# Mutations in a 64-residue minibinder against the GMP synthase amidotransferase domain

## Starting design

The target is the glutamine amidotransferase domain of GMP synthase from Thermotoga maritima, the part of the enzyme that takes ammonia from glutamine for GMP synthesis.

Target sequence: MVLVVDYGSQYSRLITRRIRENEVYSEVVFPDDKVDLSKVDAVILSGGPRSVYEEDAPKLPEWFQEYKGPVLAICYGMQLIVKELGGEVRRGRGEYGRTLVELSRDPIFEGIPEKVHVWMSHGDEVVRLPEGFHPIAVSETGVIAAATDGKRFWLLQFHPEVHHTEYGDRMISNFLFNVCKLEKN

Starting binder sequence: GLIERIRALMLKPNASEEEIKRAIKKVLKKKKVKPRVQVQRSPSGDRLYVIFTYEVDEKEEEEN

The predicted pose of the binder on its target:
Amino acid sequence: MVLVVDYGSQYSRLITRRIRENEVYSEVVFPDDKVDLSKVDAVILSGGPRSVYEEDAPKLPEWFQEYKGPVLAICYGMQLIVKELGGEVRRGRGEYGRTLVELSRDPIFEGIPEKVHVWMSHGDEVVRLPEGFHPIAVSETGVIAAATDGKRFWLLQFHPEVHHTEYGDRMISNFLFNVCKLEKN
Amino acid sequence: GLIERIRALMLKPNASEEEIKRAIKKVLKKKKVKPRVQVQRSPSGDRLYVIFTYEVDEKEEEEN
Repeated sequence: MVLVVDYGSQYSRLITRRIRENEVYSEVVFPDDKVDLSKVDAVILSGGPRSVYEEDAPKLPEWFQEYKGPVLAICYGMQLIVKELGGEVRRGRGEYGRTLVELSRDPIFEGIPEKVHVWMSHGDEVVRLPEGFHPIAVSETGVIAAATDGKRFWLLQFHPEVHHTEYGDRMISNFLFNVCKLEKN
Repeated sequence: GLIERIRALMLKPNASEEEIKRAIKKVLKKKKVKPRVQVQRSPSGDRLYVIFTYEVDEKEEEEN
């Protein structure tokens, strides 16, 4: 199954809906829920309203250190992974609404045009990527909109699950089938 | 206070040093900063990544 960790995003239910539209089983949990990792094929970290640099901000689940499979991290989830892996996040100017981004070639963007509009909803931005990561999407002003280590983590600062993100459905299916190598059933 | 910013550009894999400098200047516009620049080829080879960091005063960022 694909496990969605809900950090309080208004879009968390759309994430699971998009996965199920690809005929893949998914469940939603909160960060503190107990999880049987033997049943988990992929993890998706949702967005959320908090800032990762706040003292009491939600953290990665305790079981996450034992999880070794692929991860898609969205908005808050991206920033949480960046901080956990030794990168850095700070409050930025914020990006809200339709934003034009340029994509580089990556399995998550297969079959997608080089320039697409995506839906941004964040006030924080990455100021240093963790070691081993490279950008795969940038805005016209050079803000890193997506990054990956090419192995395990795919990080999106925008919301692929919402209809305002062009080809968001294709980005999700590409994660499920090109990155995770899941099968429909 | 002073804060750090990272920006990235995706240029053609054969972009020249002058093209890189012009692209960085376009992003920085009127800012009086000295960026630290890393250049690397994307894993697929379709892009030249230009990753640069610079320091900016939070108060001055609103004016530009």

Every structure and every binding outcome below is computed from a modelled interface; none is measured. Each mutant is built from the working design, the best binder so far, and replaces it only if it is predicted to bind better.

The starting binder lays its first strand along the target, with support from a loop, a third strand and the ends of two helices. On that first strand, binder Arg5 and Arg7 both form salt bridges with target Glu125. Ile6 packs against Val127 and Ile144, Ala8 pairs backbone to backbone with Gly142, and Met10 fills a mostly nonpolar patch of Ser104, Pro135, Ile136, Ala137 and Val138. Glu4 sits close to target Glu88, a pairing of like charges.

In the binder's loop, Pro43 packs on His134, while Ser44 and Asp46 contact Arg105. Arg47 bridges two acids, Glu102 and Glu114. Tyr49 and Ile51, on the third strand, rest on Pro135, and Tyr49 also hydrogen-bonds to Ser104. On the second helix, Glu61 packs on Arg93.

## I6Q, M10R and R47Y

Versus the working design, the triple mutant I6Q, M10R, R47Y is predicted to bind worse, and the working design stays as it was. Ile6 and Met10 supply nonpolar packing, and Arg47 supplies salt bridges to Glu102 and Glu114. The mutant has no reliably modelled placement, so its new contacts cannot be described. A likely reason is that polar or charged side chains suit the nonpolar surfaces poorly, while Tyr47 cannot replace the lost positive charge. The three effects are not separated.

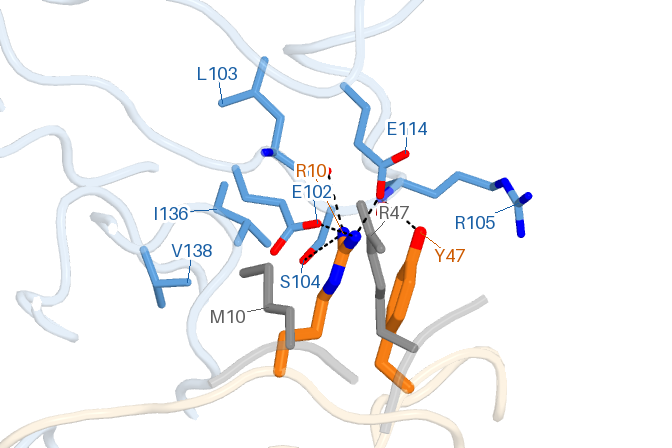
Close-up of M10R and R47Y, with the old side chains in gray, the new ones in orange and target residues Glu102, Leu103, Ser104, Arg105, Glu114, Ile136 and Val138 in blue. These views use one predicted model apiece and draw its polar contacts as dashes; the text follows the consensus of the predictions, so the two can differ.

## A8Q and E61D

In terms of binding the target, A8Q with E61D presumably makes the binder inferior to the working design, which is kept. Ala8 packs on Pro135 and Ile144; Gln8 retains the backbone pairing with Gly142 and the contact with Ile144 but loses Pro135. Asp61 loses Glu61's packing on Arg93. Contacts from Ile6, Arg7 and Tyr49 also thin out. The larger, polar Gln8 may fit this close strand pairing less well than Ala8, although E61D could contribute too.

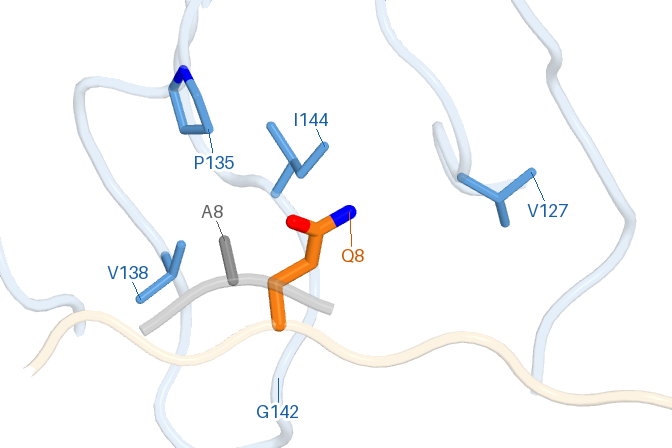
Close-up of A8Q, with target residues Val127, Pro135, Val138, Gly142 and Ile144.

## M10F and D46W

The predicted affinity of the M10F, D46W variant for the target decreases sharply, and the working design is unchanged. Met10 packs across the patch from Ser104 to Val138, and Asp46 packs on Arg105 while its side chain hydrogen-bonds to that residue's backbone. Neither new side chain has a dependable modelled position. Phe10 is still nonpolar, so the loss of an acid beside Arg105 is a plausible cause, but the pair does not isolate it.

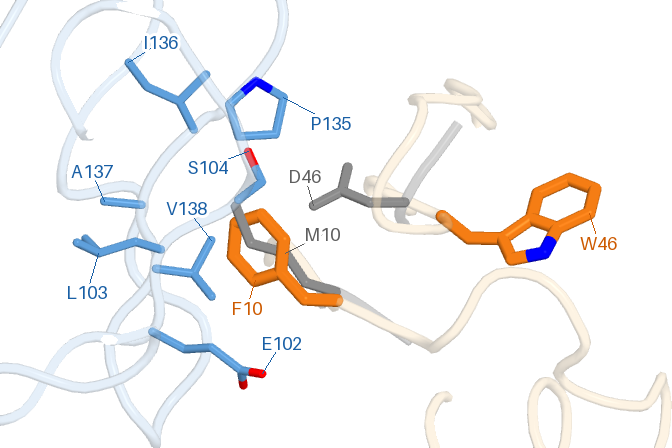
Close-up of M10F and D46W, the variant laid onto the earlier design's pose, with target residues Glu102, Leu103, Ser104, Pro135, Ile136, Ala137 and Val138.

## E17K, V27I and R47K

E17K, V27I and R47K together may render the binder, relative to the working design, more potent at binding the target; this mutant becomes the working design. Lys47 keeps both salt bridges, to Glu102 and Glu114, and the packing on Ser104, but gives up Arg47's packing on Glu102 and its hydrogen bond to the Leu103 backbone. Ile27 packs on Thr141 as Val27 did, and residue 17 has no steady target contact in either form. Met10 gains Glu102 and loses Pro135. These contacts do not explain the predicted gain, and no single mutation can claim it.

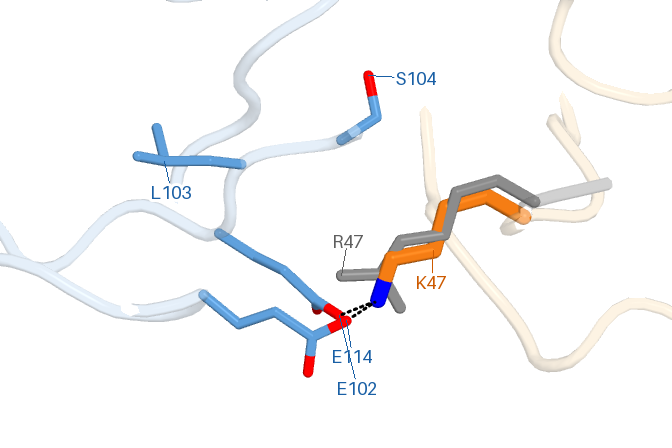
Close-up of R47K, with target residues Glu102, Leu103, Ser104 and Glu114.

## R7A, A8P and E58M

Versus the working design, R7A, A8P, E58M is predicted to bind far worse, so it is set aside. Arg7 forms a salt bridge with Glu125 and packs on Gly142 and Val143, and Ala8 pairs through its backbone with Gly142. Residue 58 has no steady contact beforehand, and the mutant itself has no trustworthy placement. Proline lacks the backbone N–H that other residues offer, so A8P probably disturbs the strand pairing, while R7A removes a charge that suits Glu125. Their shares remain unknown.

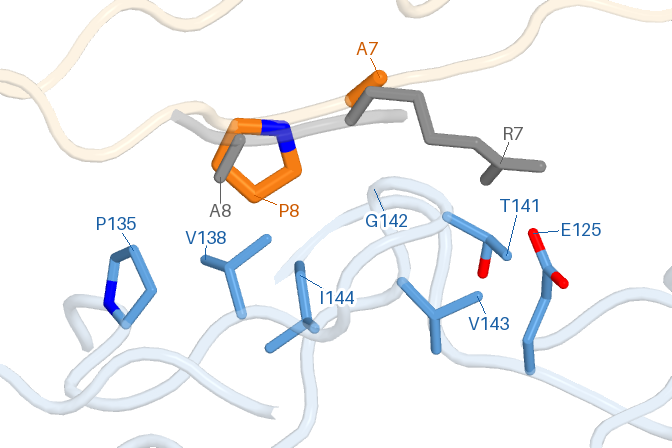
Close-up of R7A and A8P, with target residues Glu125, Pro135, Val138, Thr141, Gly142, Val143 and Ile144.

## I6L, S44K and E62W

In terms of binding the target, I6L, S44K, E62W presumably makes the binder superior to the working design, and all three mutations are carried forward. Leu6 keeps Val127 and Ile144 and adds packing on Val126 and Arg128. Lys44 packs on Arg105, as Ser44 did. Trp62 packs on Arg91, which Glu62 touched only marginally. The wider nonpolar contact of Leu6 and the large aromatic surface of Trp62 may both help, but the mutations are not tested apart.

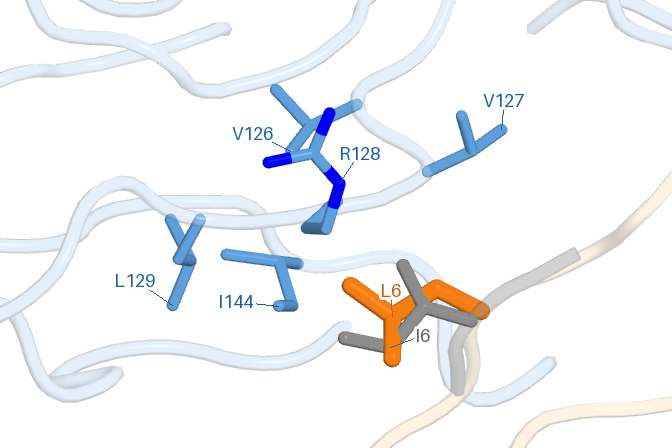
Close-up of I6L, with target residues Val126, Val127, Arg128, Leu129 and Ile144.

## E4N and M10F

The predicted affinity of the E4N, M10F variant for the target increases, and it becomes the working design. Phe10 keeps all of Met10's contacts, from Glu102 through Ser104 and from Ile136 through Val138, and adds Pro135. Asn4, like Glu4, makes only marginal contact with Val127. Ala8 also gains Pro135, while Asp46 loses its hydrogen bond to the Arg105 backbone. An aromatic ring plausibly suits this largely nonpolar patch, although E4N, which removes a negative charge, may contribute.

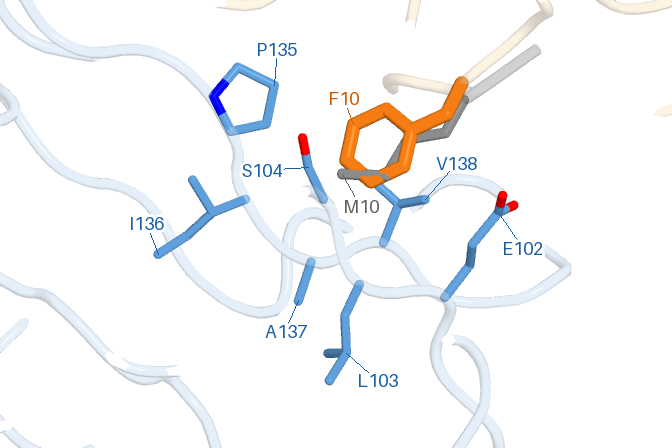
Close-up of M10F, with target residues Glu102, Leu103, Ser104, Pro135, Ile136, Ala137 and Val138.

## I3Q, L6M and Y49L

I3Q, L6M and Y49L together may render the binder, relative to the working design, about equally potent at binding the target; with no predicted gain, they are not adopted. Met6 loses Val126 but keeps Val127, Arg128 and Ile144. Leu49 keeps only Pro135, giving up Tyr49's contacts with Ser104 and His134. Gln3 brushes Arg90, and Arg5 loses its contacts with Glu125. Met6 preserves nonpolar character, but the contacts do not explain why the other losses carry so little predicted cost.

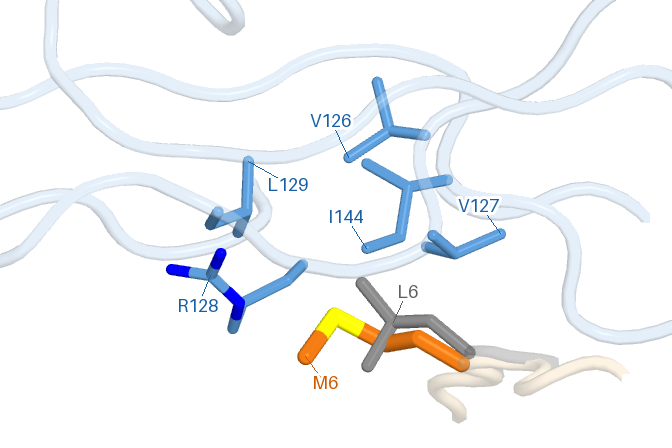
Close-up of L6M, with target residues Val126, Val127, Arg128, Leu129 and Ile144.

## P43A, K47E and E61K

Versus the working design, P43A, K47E, E61K is predicted to bind far worse, and it is not kept. Lys47's salt bridges to Glu102 and Glu114 disappear; Glu47 instead hydrogen-bonds to Ser104 and to the Arg105 backbone. Ala43 loses Pro43's packing on His134, and Lys61 loses the backbone hydrogen bond that Glu61 makes to Arg93. Placing a negative charge near two target acids is a likely contributor, though the other two mutations also cost contacts.

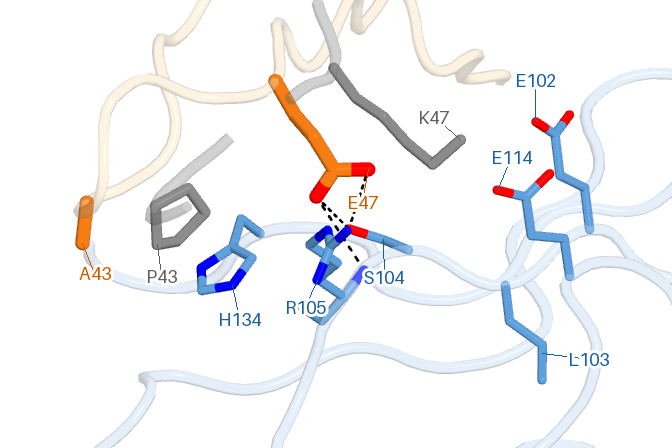
Close-up of P43A and K47E, with target residues Glu102, Leu103, Ser104, Arg105, Glu114 and His134.

## L6K, R7I and K44N

In terms of binding the target, L6K, R7I, K44N presumably makes the binder inferior to the working design, which stands. Lys6 gains a hydrogen bond to the Val127 backbone but loses the packing on Val126, Arg128 and Ile144. Ile7 loses the salt bridge to Glu125 and only grazes Thr141 and Gly142. Asn44 still packs on Arg105 and adds a hydrogen bond to its backbone. The loss of nonpolar packing at 6 and of charge pairing at 7 may outweigh the new polar contacts.

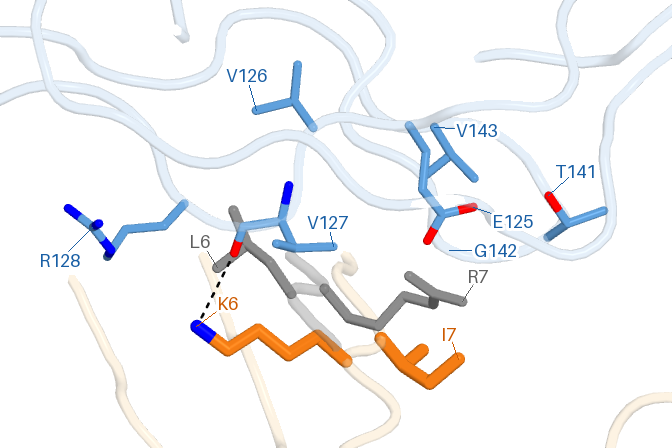
Close-up of L6K and R7I, with target residues Glu125, Val126, Val127, Arg128, Thr141, Gly142 and Val143.

## L6T and L9W

The predicted affinity of the L6T, L9W variant for the target decreases strongly, so the working design remains. Thr6 packs only on Val127, with a hydrogen bond to that residue's backbone, where Leu6 also reaches Val126, Arg128 and Ile144. Trp9 packs on Gly142, whereas Leu9 barely meets Val138. Neighbouring Arg5 and Arg7 lose some packing. The smaller, more polar Thr6 probably covers the nonpolar surface less well, but the bulky Trp9 may be equally to blame.

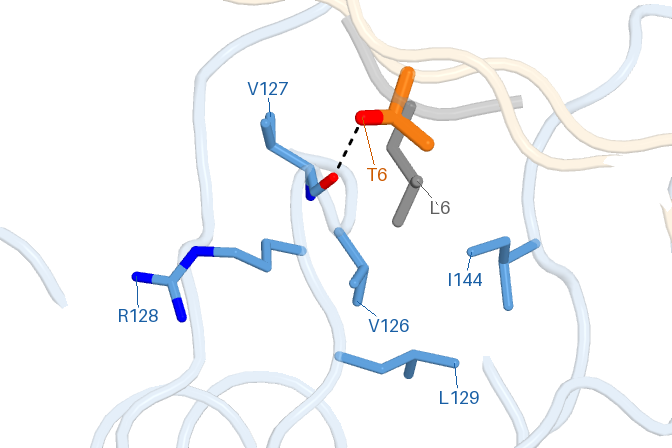
Close-up of L6T, with target residues Val126, Val127, Arg128, Leu129 and Ile144.

## L6Q, D46Y and W62Q

L6Q, D46Y and W62Q together may render the binder, relative to the working design, less potent at binding the target, and they are not adopted. Gln6 keeps Val127, Arg128 and Ile144, loses Val126 and gains a hydrogen bond to the Leu129 backbone. Tyr46 adds contacts with Ser104 to those with Arg105. Gln62 barely meets Arg93, where Trp62 packs and forms a backbone hydrogen bond. Gains at 46 evidently do not rescue the mutant; a polar side chain at 6 and the lost aromatic at 62 are possible causes.

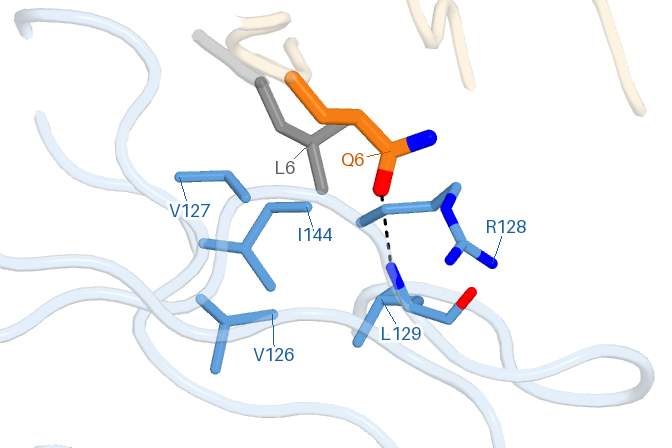
Close-up of L6Q, with target residues Val126, Val127, Arg128, Leu129 and Ile144.

## D46F, K47R and E63L

Versus the working design, D46F, K47R, E63L is predicted to bind far worse, and nothing is carried forward. Asp46 packs on Arg105, Lys47 bridges Glu102 and Glu114, and Glu63 only grazes Arg93. The mutant's placement is too uncertain to give new contacts. Arg47 retains the positive charge and served in the starting design, so replacing the acid at 46 with a nonpolar ring is the more likely problem, though this is unproven.

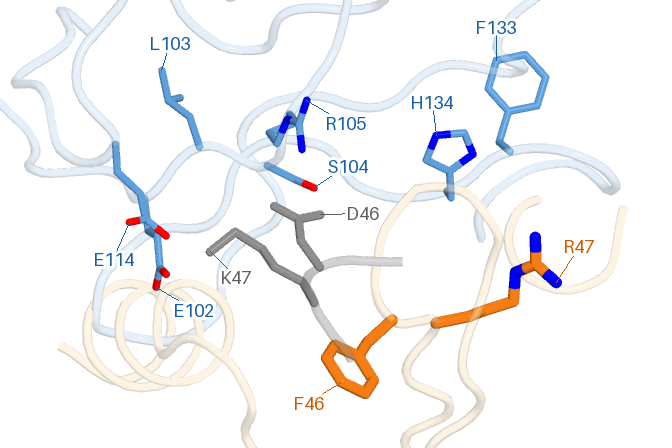
Close-up of D46F and K47R, the variant laid onto the earlier design's pose, with target residues Glu102, Leu103, Ser104, Arg105, Glu114, Phe133 and His134.

## L6E and I51V

In terms of binding the target, L6E with I51V presumably makes the binder inferior to the working design, which is retained. Glu6 keeps Val127, Arg128 and Ile144 and hydrogen-bonds to the Leu129 backbone, but loses Val126. Val51 still packs on Pro135, as Ile51 does, and Ile3 gains packing on Arg90. A charged side chain probably suits the nonpolar part of this surface poorly; the slightly smaller Val51 cannot be excluded as a factor.

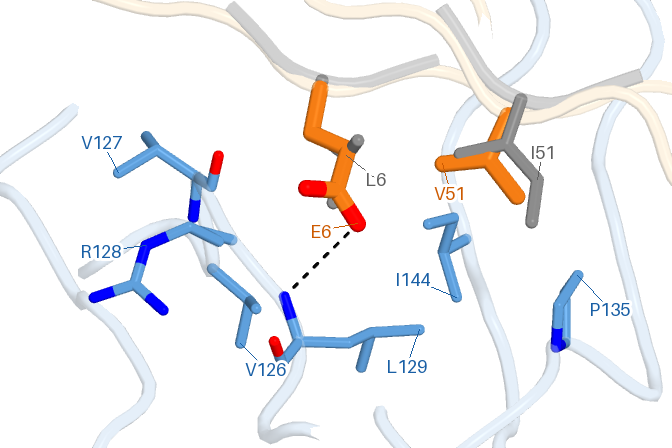
Close-up of L6E and I51V, with target residues Val126, Val127, Arg128, Leu129, Pro135 and Ile144.

## R7K and W62E

The predicted affinity of the R7K, W62E variant for the target is roughly maintained, and the working design does not change. Lys7 packs on Gly142 but loses the salt bridge to Glu125 and the packing on Val143. Glu62 barely touches Arg93, losing Trp62's packing and backbone hydrogen bond. The contacts alone would suggest a cost. Lys7 does keep the positive charge near Glu125, which may soften the change.

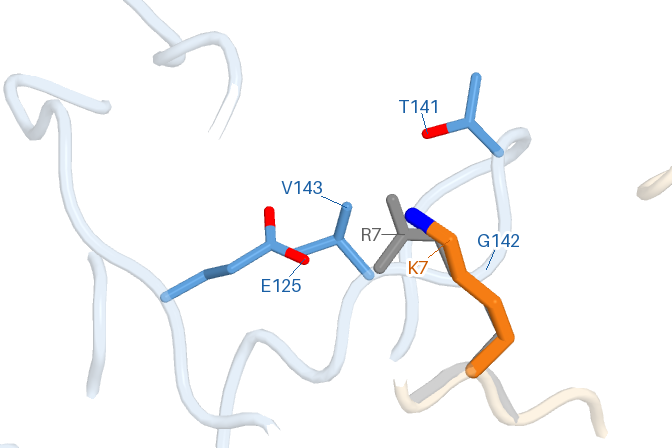
Close-up of R7K, with target residues Glu125, Thr141, Gly142 and Val143.

## N4S, D46G and E61I

N4S, D46G and E61I together may render the binder, relative to the working design, about equally potent at binding the target, and they are left out. Ser4 grazes Val127 just as Asn4 does. Gly46 has no steady contact, so Asp46's packing on Arg105 is lost. Ile61 packs on Gly92 in place of Glu61's backbone hydrogen bond to Arg93. New contacts from Lys44 to Arg105 and Pro107, and from Asn64 to Arg93, may compensate.

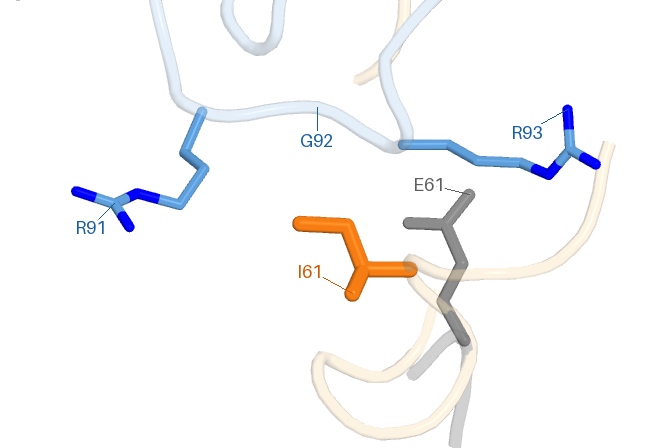
Close-up of E61I, with target residues Arg91, Gly92 and Arg93.

## L6F, F10I and K47L

Versus the working design, L6F, F10I, K47L is predicted to bind far worse, and it is rejected. Leu6 packs from Val126 to Arg128 and on Ile144, Phe10 covers the patch from Glu102 to Val138, and Lys47 bridges Glu102 and Glu114. No reliable placement exists for the replacements. Leu47 cannot pair with the two acids, which offers one plausible reason; the altered shapes at 6 and 10 may add to it.

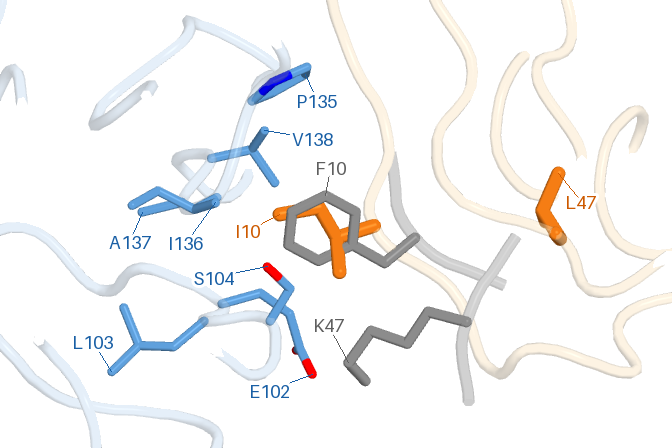
Close-up of F10I and K47L, with target residues Glu102, Leu103, Ser104, Pro135, Ile136, Ala137 and Val138.

## R5S, L6W and P43L

In terms of binding the target, R5S, L6W, P43L presumably makes the binder far inferior to the working design, which again stays. Ser5 loses Arg5's salt bridge and packing on Glu125. Trp6 gains Leu129 but loses Val126 and Ile144, and Ala8 loses Pro135 and Ile144. Leu43 still packs on His134. The missing charge at 5 and the oversized ring at 6 are both reasonable suspects.

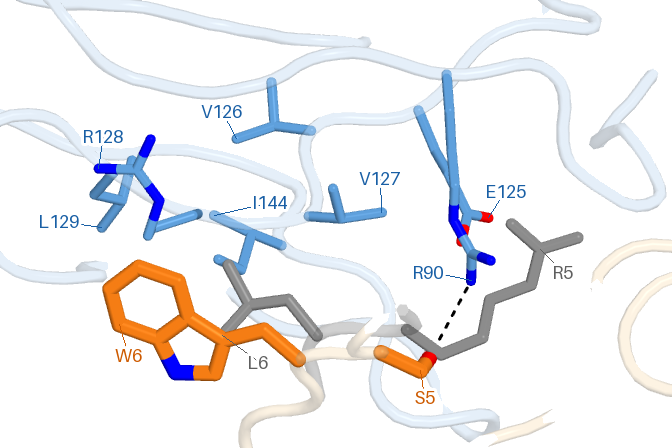
Close-up of R5S and L6W, with target residues Arg90, Glu125, Val126, Val127, Arg128, Leu129 and Ile144.

## Final design

The best design overall is the E4N, M10F mutant, which also carries E17K, V27I, R47K, I6L, S44K and E62W. It is predicted to bind far better than the starting design, and its modelled interface is confident.

Final binder sequence: GLINRLRALFLKPNASKEEIKRAIKKILKKKKVKPRVQVQRSPKGDKLYVIFTYEVDEKEEWEN

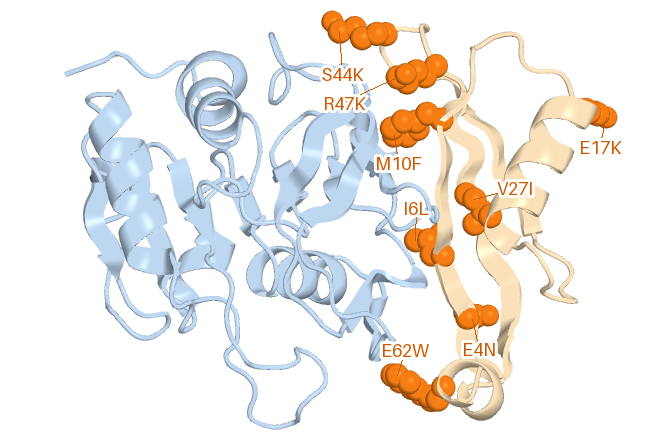
The whole final complex, with the target in pale blue, the binder in pale orange and the side chains that differ from the start as orange spheres.

## What this target wants from a binder

The predictions favor a first strand that alternates charge with nonpolar packing. Position 6 faces Val126, Val127, Arg128 and Ile144 and favors a mid-sized nonpolar side chain: Leu is in the best design, and Met holds level in company. Polar, charged and large aromatic replacements all appear in losing mutants, though never alone. Position 10 favors Phe, or Met before it, against the patch from Glu102 to Val138; Arg and Ile appear only in losing combinations.

Positive charge suits positions 5 and 7, near Glu125. Lys7 is tolerated, while Ser5, Ala7 and Ile7 occur only in weaker mutants. Position 8 favors small Ala beside Gly142, with Gln and especially Pro best avoided. Position 47 favors Lys or Arg between Glu102 and Glu114; Glu, Leu and Tyr there all accompany losses.

At position 46, beside Arg105, Asp works and Gly is tolerated, whereas Trp, Phe and Tyr all coincide with losses. Pro43 is worth keeping against His134, since mutants with Ala or Leu there fare far worse, albeit alongside other changes. The edge near Arg93 is more forgiving: Trp62 is in the best design, yet Glu62 holds level when paired with R7K. Because nearly every mutant combines mutations, these remain preferences to test one at a time, not settled rules.